The target is an archaeal cytidylate kinase.

Target sequence: MIITISGPPGSGKSTLSKKLSSQLGMELISMGDIFRKMAEDRCMSLEEFGILASSNEEIDRKLDESQQKIAKEKDNIILESRLSGFLVDANLKIWLKASLETRAERIANRENKPVSSALDETLERSKCEAQRYLDYYNIDVSDLSVYDLVIDSAKWSPDEITEIVAKAVSYLP

Starting sequence of the 69-residue minibinder: MPLSDEEIKRLMAEAYLKWAARNGGSEEEARAFYRNVRSYLVDFYEEDRDPFAGFTFEEFKALVREVAQ

Folding the sequences together gives this model.
């Protein structure tokens, strides 16, 4: 069983991923986990590697390819990333949505920073990622039709979303 | 031990100098580098940290000049 949990920053995907991992007994693999392993393989600090990856298309593509490789080689995993649903073959693909305003407020509160700063960062990251996926893969990241479930994280509590997804998993072979 | 915000900013300036030696380093390219690195590192910090809060592009350029000396 392979599940992808995707969504924009501040959508609540990390909270859902952790709850599902615990409840279903599935290994959680985040983009951060993949990134840390790549930095380690290159004998670089996380910070050095992050700076390198941000300006190097080849490394950025290898990060995306690592998700695809993990999904082919491992079983009983949850892959958490913003856009893995477009690139990864999975049994269940979930998108968590929330309004830009809601996401910016969550990030600002969590990071103890102004909402305007959180908003600017979120918009800049979203633009960079959208352009990258269009350029590299000819993928329109605003097309959510690839996802099996699109769930509004502002409408439902984290526990309610966890139960909805766990029920959906119970129907899969 | 995680790096301090100042250490991360200096790493950014150092990486820019290496990048600019290969790519020409116009002001427009420097600004793109600054924005991309800021955006990218937030995704990969364990604590969802922003080491660049309040760190302007003009401050970035000044730090690059300091590191180049």
């Amino acid at each position: 069983m392979i599940i992808t949990i995707s969504g924009p920053p501040g959508s609540g995907k990390s909270t859902l991923s952790k709850k599902l991992s615990s409840q279903l007994g599935m290994e959680l693999i985040s983009m951060g986990d993949i990134f840390r392993k790549m930095a380690e393989d290159r004998c670089m600090s996380l910070e050095e590697f992050g700076i390198l990856a941000s300006s190097n298309e080849e490394i950025d593509r290898k990060l995306d390819e690592s998700q695809q490789k993990i999904a082919k080689e491992k079983d009983n995993i949850i892959l958490e990333s913003r856009l893995s649903g477009f690139l990864v073959d999975a049994n269940l693909k979930i998108w968590l949505k929330a309004s830009l305003e809601t996401r910016a407020e969550r990030i600002a509160n969590r990071e103890n920073k102004p909402v305007s700063s959180a908003l600017d960062e979120t918009l800049e990251r979203s633009k960079c990622e959208a352009q990258r996926y269009l350029d590299y893969y000819n993928i329109d990241v605003s097309d959510l039709s690839v996802y099996d479930l699109v769930i509004d994280s502002a409408k439902w509590s984290p526990d309610e979303i966890t139960e909805i997804v766990a029920k959906a998993v119970s129907y899969l072979p | 031990m995680p790096l301090s915000d100042e250490e991360i900013k200096r790493l950014m300036a150092e990486a820019y100098l290496k990048w600019a030696a290969r790519n020409g380093g116009s002001e427009e390219e420097a600004r793109a580098f600054y924005r991309n690195v800021r955006s990218y590192l937030v995704d990969f910090y364990e604590e969802d940290r922003d080491p660049f809060a309040g760190f302007t592009f003009e401050e970035f350029k000044a730090l690059v000049r300091e590191v180049a000396q």

All structures and binding changes described here are computed predictions, not experimental observations.

The first mutant combines L11K in the binder's first helix with Y45I in its second. The starting design has no reliable placement on the target, so neither Leu11 nor Tyr45 has known partners. The pair is predicted to render the binder neither more nor less potent. Adding a charge and removing an aromatic ring leaves the placement just as uncertain, and neither swap is kept.

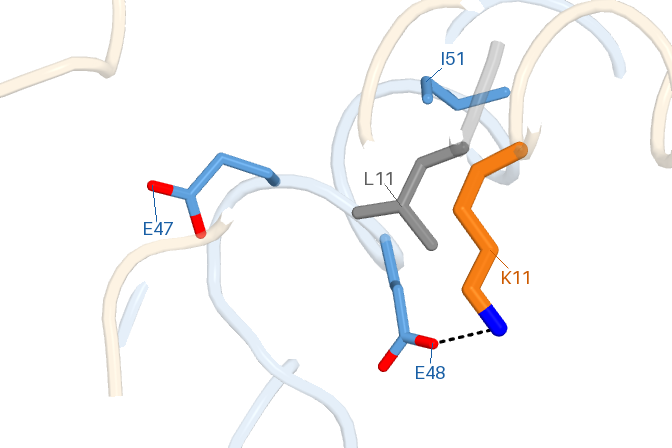
L11K near target Glu47, Glu48 and Ile51, with the old side chain in gray, the new one in orange and the target's residues in blue. Each close-up shows one of several predicted models, with close polar atoms joined by dashes; the discussion ignores those that don't recur across predictions.

S39R and V42S replace a small polar residue and a branched hydrophobic one in the second helix, neither with defined contacts. In their presence, modelled binding appears unaffected. Arginine could pair with an acidic target residue, but no dependable binding position emerges, and the starting design stays.

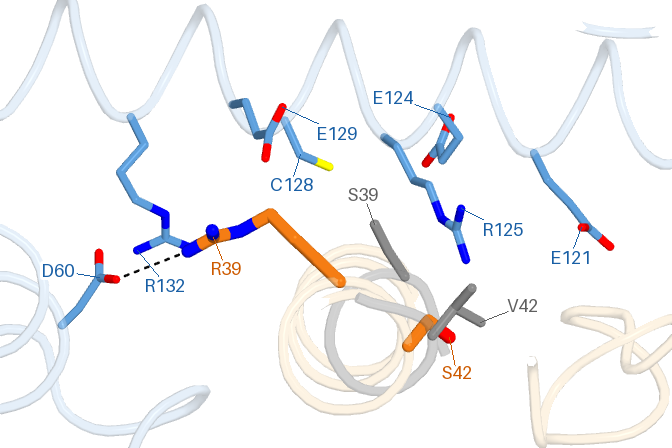
S39R and V42S, with target residues including Asp60, Arg125, Glu129 and Arg132.

The next mutant pairs S39R with D43E, which lengthens an acidic side chain in the same helix. Neither old residue has an assignable partner. The swaps leave the binder's predicted hold about as it was. The complex remains unresolved, and both are dropped.

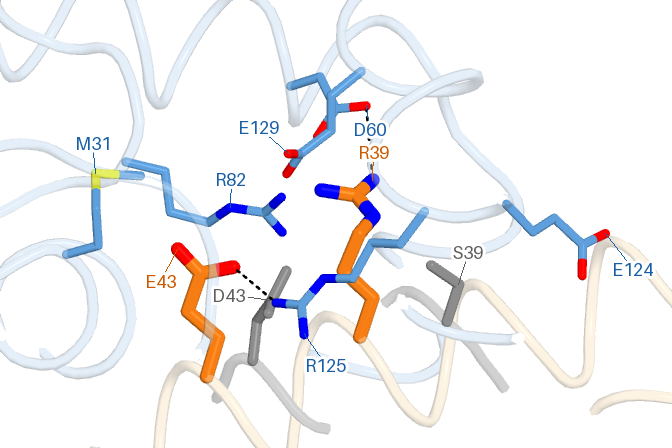
D43E and S39R, with target residues including Asp60, Arg82, Arg125 and Glu129.

N36S shortens Asn36, a polar residue of the binder's second helix whose contacts are unknown. The likely effect is that binding gets neither stronger nor weaker. The model still cannot settle where the binder sits, and the swap is set aside.

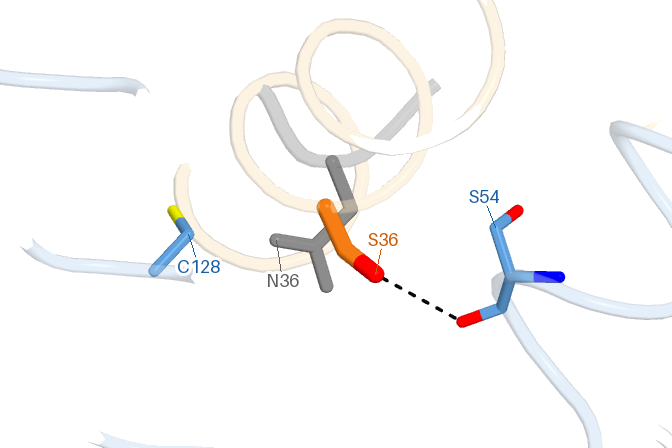
N36S with target Ser54 and Cys128.

L41M trades the branched Leu41, in the second helix and without established contacts, for a more flexible hydrophobic side chain. It is expected to render the binder about as potent as before. Met41 has no trustworthy contacts either, so leucine stays.

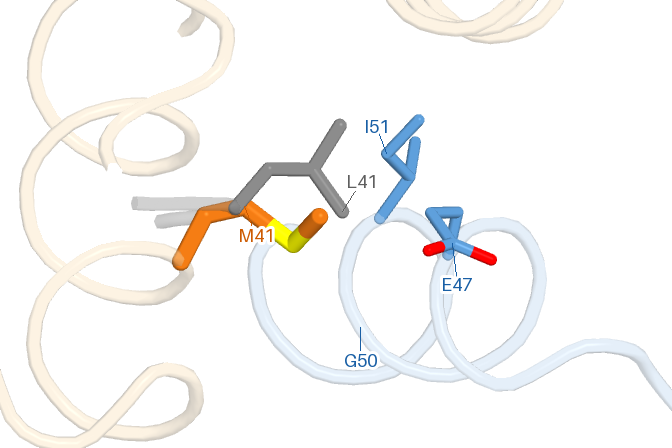
L41M with target Glu47, Gly50 and Ile51.

D43N and E46S remove negative charges from the second helix and the loop after it, at positions with no known partners. With both present, computed binding appears essentially unaffected. The binder's Asn43 does form hydrogen bonds with target Arg125 and Glu129, as an amide that both donates and accepts can, while its Ser46 makes no lasting contact. These bonds are apparently not enough, and the mutant is not kept.

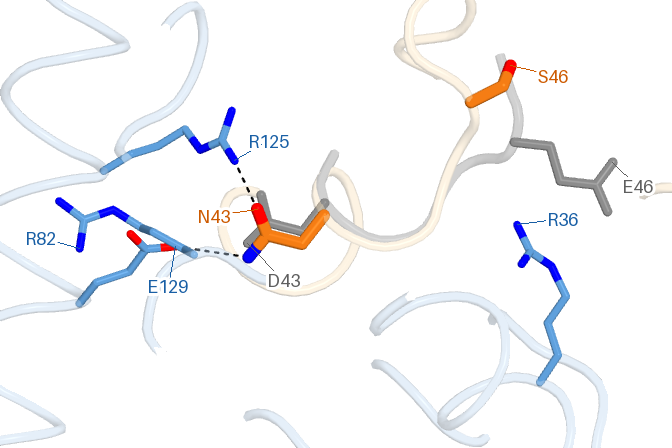
D43N and E46S with target Arg36, Arg82, Arg125 and Glu129.

L11K now comes with L41V, replacing a leucine in each of the first two helices, again with no contacts to go on. The pair leaves the predicted hold much as it was. With the binder still unplaced, this says little about what either position prefers, and the starting sequence remains the best design so far.

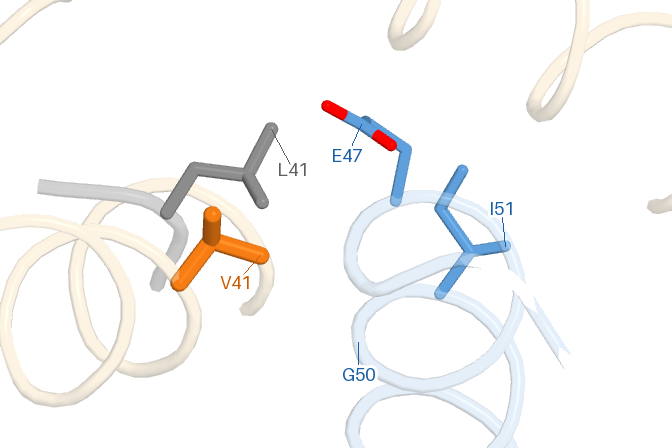
L41V with target Glu47, Gly50 and Ile51.

R35Y and S39R lie one turn apart on the second helix, where Arg35 and Ser39 have no defined partners. The likely effect is that binding gets much stronger, and this mutant becomes the best design so far.

The binder now has a well-defined position. Its Tyr35 lies against Glu121, Glu124 and Arg125 on a target helix and hydrogen-bonds to Glu124. Its Arg39 forms a salt bridge with target Asp60, despite the nearby positive charge of target Arg132. A tyrosine ring can rest on the carbon stems of long charged side chains while its hydroxyl reaches a carboxylate, which plausibly suits this surface. S39R brought no gain with its earlier partners, but neither swap is tested alone, so the credit belongs to the pair.

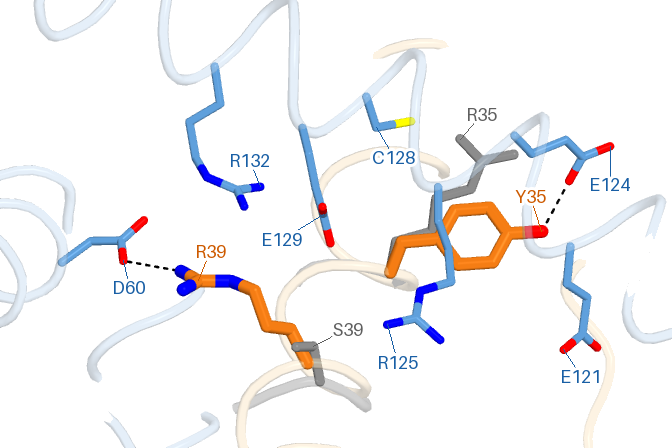
R35Y and S39R, with the old binder laid onto the new pose and target residues including Asp60, Glu121, Glu124, Arg125 and Arg132.

L41I and Y45V put beta-branched residues into the second helix. In the best design so far, Leu41 rests against target Glu47 and Ile51, while Tyr45 lies on target Leu46 and Glu47 and hydrogen-bonds to the latter. The swaps are predicted to render the binder far less potent, and both are discarded.

Ile41 reaches only target Glu47, and Val45 only target Leu46. The binder's Asn36 and Tyr40 also lose their respective hydrogen bond and packing with target Asp60, though its Arg39 gains a salt bridge to target Glu129. Reduced surface coverage is a plausible cause, but the two swaps cannot be separated.

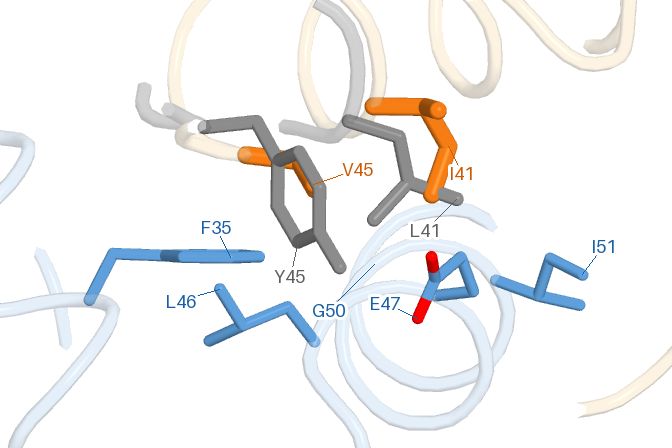
L41I and Y45V with target Phe35, Leu46, Glu47, Gly50 and Ile51.

D43N is now made alone. The binder's Asp43 forms a salt bridge with target Arg125, but also sits near the target's acidic Glu111 and Glu129. In the presence of the swap, modelled binding appears greatly diminished, so aspartate stays. The binder no longer has a reliable placement. Since asparagine keeps the size and removes the charge, the salt bridge probably outweighs the nearby repulsion. The earlier mutant carrying D43N started from a design with no defined interface to lose.

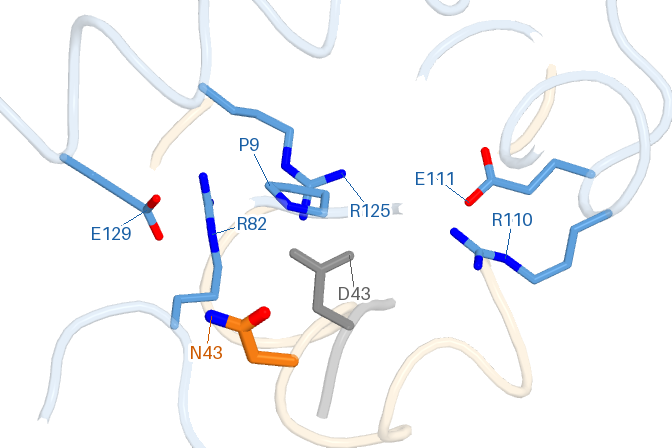
D43N with target residues including Arg82, Glu111, Arg125 and Glu129.

Y35Q and L41I alter both ends of the second helix's contact face. Tyr35 covers target Glu121, Glu124 and Arg125, with a hydrogen bond to Glu124, and Leu41 touches target Glu47 and Ile51. The pair leaves the predicted hold far looser and is not kept. The position of the binder becomes uncertain. Glutamine can hydrogen-bond but lacks a broad ring, which may matter here. However, L41I also appeared in another much weaker mutant, so either swap could be responsible.

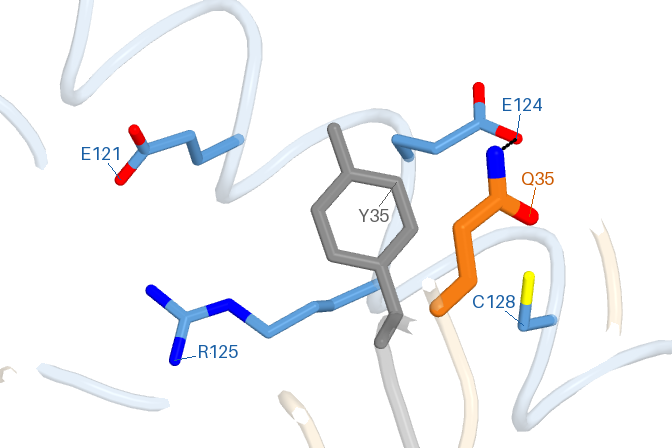
Y35Q with target Glu121, Glu124, Arg125 and Cys128.

A32S and R38E both fall in the second helix. Ala32 touches target Cys128, while Arg38 forms salt bridges with target Glu111 and Glu121, close to target Lys113. The likely effect is that binding gets much weaker, and both swaps are dropped. No dependable complex remains to inspect. Reversing a charge that faces acidic residues should turn attraction into repulsion, making R38E the natural suspect, although a contribution from A32S cannot be excluded.

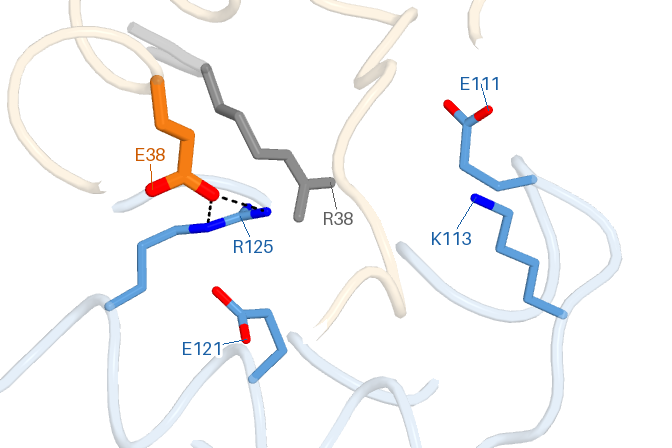
R38E with target Glu111, Lys113, Glu121 and Arg125.

F44K puts a flexible, positively charged side chain near the end of the second helix. The binder's Phe44 nestles against target Met31, Gly32 and Phe35, and a backbone hydrogen bond links it to target Arg36. The swap is expected to render the binder far less potent and is rejected. The model can no longer place the binder with confidence. Lysine probably cannot replace a ring on this largely nonpolar patch, where its charge would be costly to shield from water.

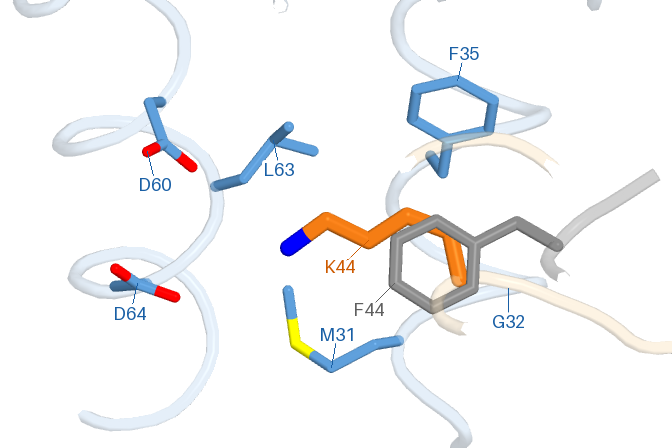
F44K with target residues including Met31, Gly32, Phe35 and Asp64.

F44E puts a negative charge in place of the same ring, which covers target Met31, Gly32 and Phe35. In its presence, computed binding appears diminished, and phenylalanine stays.

Glu44 touches only target Met31. The binder's Tyr45 loses target Glu47 and its Ala32 leaves target Cys128, while its Tyr35 and Arg39 gain packing with target Cys128 and Glu129, respectively. With both charges disfavored, the missing ring is the likely common cause. The contacts do not explain why glutamate costs less than lysine.

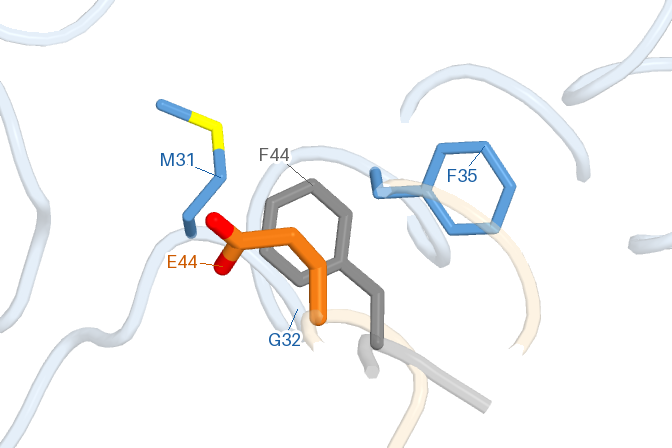
F44E with target Met31, Gly32 and Phe35.

Y40R and Y45S replace two tyrosines of the second helix. Tyr40 sits among target Phe35, Gly50, Ala53, Asp60 and Leu63 and hydrogen-bonds to Asp60. Tyr45 contacts target Leu46 and Glu47. Together the swaps leave the predicted hold looser, and neither is carried forward.

Arg40 keeps target Phe35 and Ala53, adds packing and a hydrogen bond with target Ser54, and forms a salt bridge with target Asp60, but gives up target Gly50 and Leu63. Ser45 has no persistent contact. Elsewhere, the binder's Arg39 and Asp43 gain salt bridges, while its Asn36 loses hydrogen bonds and its Ala32 loses packing. The new charge pairs apparently do not repay the lost aromatic packing, though each swap's share is unknown.

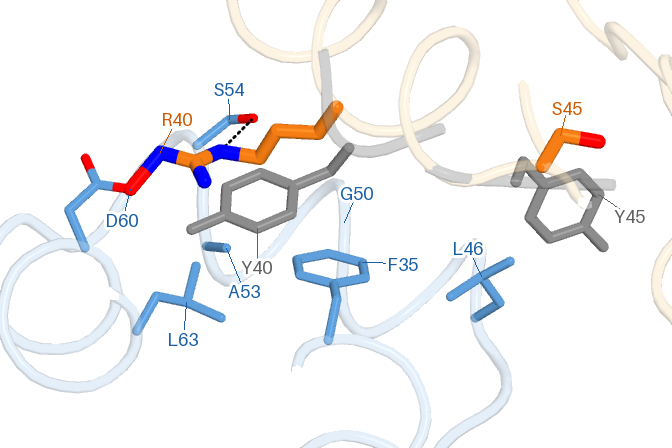
Y40R and Y45S with target residues including Phe35, Leu46, Ser54, Asp60 and Leu63.

W19L shrinks a residue in the first helix, and A32R enlarges one in the second. Trp19 touches target Ser55, and Ala32 touches target Cys128. The likely effect is that binding gets stronger, and this mutant becomes the best design so far.

Leu19 still touches target Ser55. Arg32 keeps target Cys128, extends along target Arg132 and forms a salt bridge with target Asp135, while the binder's Tyr35 stops packing against target Glu121. Arginine's reach to an acid beyond the range of alanine is an appealing explanation, but W19L may also contribute.

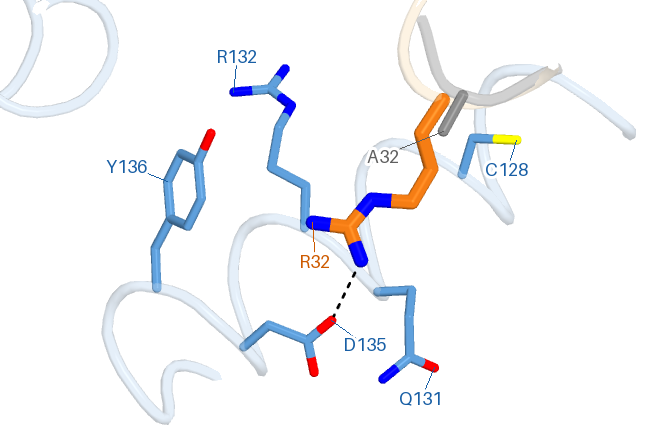
A32R with target residues including Cys128, Arg132 and Asp135.

F44Y adds a hydroxyl to the binder ring that lies against target Met31, Gly32 and Phe35. It is predicted to render the binder more potent, and it joins the best design so far.

Tyr44 retains the packing on target Met31 and Phe35 and the backbone hydrogen bond with target Arg36, though it no longer packs on Gly32. The binder's Glu46 gains a hydrogen bond to target Ser30 while nearing the like-charged target Asp33, and its Asn36 loses hydrogen bonds to target Asp60 and Arg132. Keeping the ring probably preserves what lysine and glutamate lost. The hydroxyl has no evident partner, so the gain itself is not clearly explained.

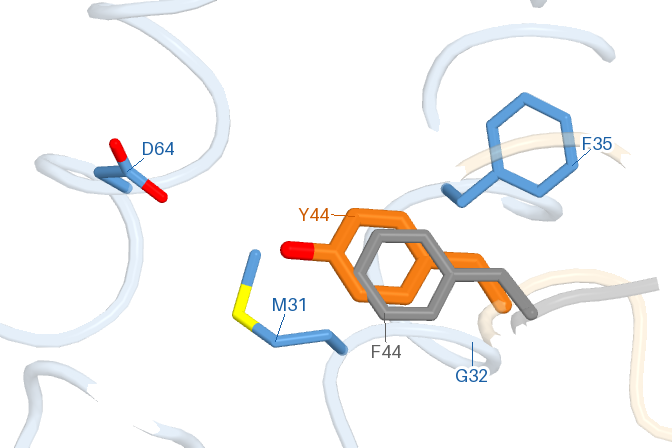
F44Y with target Met31, Gly32, Phe35 and Asp64.

D43Q substitutes a longer, neutral side chain for the binder's Asp43, the salt-bridge partner of target Arg125. In its presence, modelled binding appears sharply diminished, and the swap is not kept.

Gln43 only grazes target Met31. The binder also loses Arg32's packing on target Arg132, Tyr35's hydrogen bond to target Glu124 and Arg38's salt bridge to target Glu111. Together with D43N, this suggests that the negative charge helps seat the whole helix.

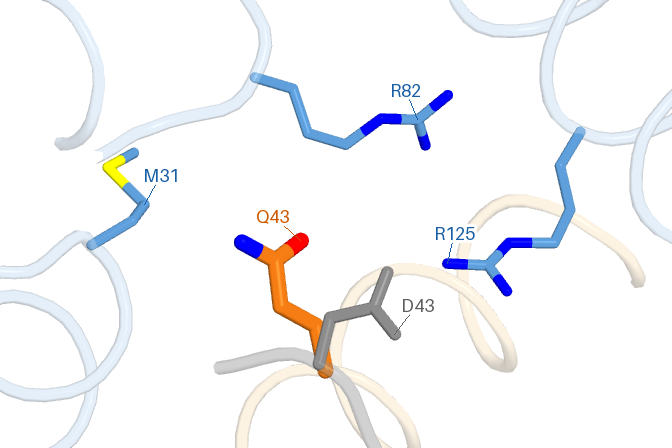
D43Q with target Met31, Arg82 and Arg125.

The best design overall carries W19L, A32R, R35Y, S39R and F44Y. It has a confidently modelled interface and is predicted to bind far more strongly than the starting design.

Final sequence: MPLSDEEIKRLMAEAYLKLAARNGGSEEEARRFYYNVRRYLVDYYEEDRDPFAGFTFEEFKALVREVAQ

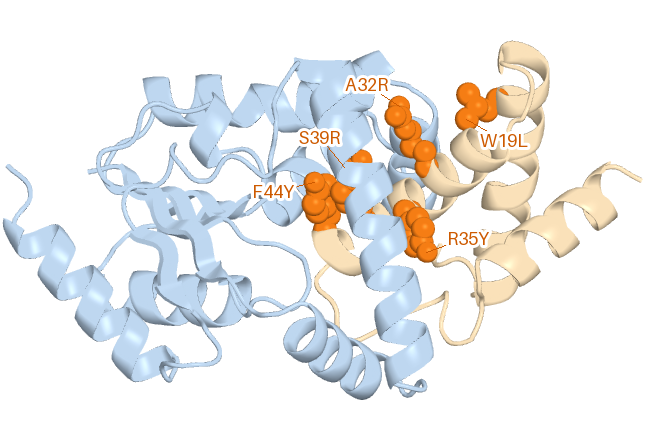
The final complex, with the target in pale blue, the binder in pale orange and the side chains that differ from the start as orange spheres.

Against this target, the predictions favor a binder whose second helix combines aromatic packing with well-placed charges. The clearest evidence, from single swaps, is for an aromatic ring at binder position 44, preferably tyrosine, against target Met31 and Phe35, and for aspartate at binder position 43, facing target Arg125.

Paired swaps support tyrosine at binder position 35, along target Glu124, Arg125 and Cys128, and arginines at binder positions 32, 38 and 39, reaching target Asp135, Glu111 with Glu121, and Asp60, respectively. They also favor keeping the binder's Tyr40, Leu41 and Tyr45 over the target surface formed by Phe35, Leu46, Glu47, Ile51 and Leu63. The first helix adds hydrophobic contacts through Ile8, Leu11 and Leu19, whose individual value is not established.

The predictions argue against a charged residue at binder position 44 or a neutral amide at 43. Less certainly, they disfavor an acid at 38, isoleucine at 41, and giving up the rings at 35, 40 and 45, even in exchange for a new salt bridge.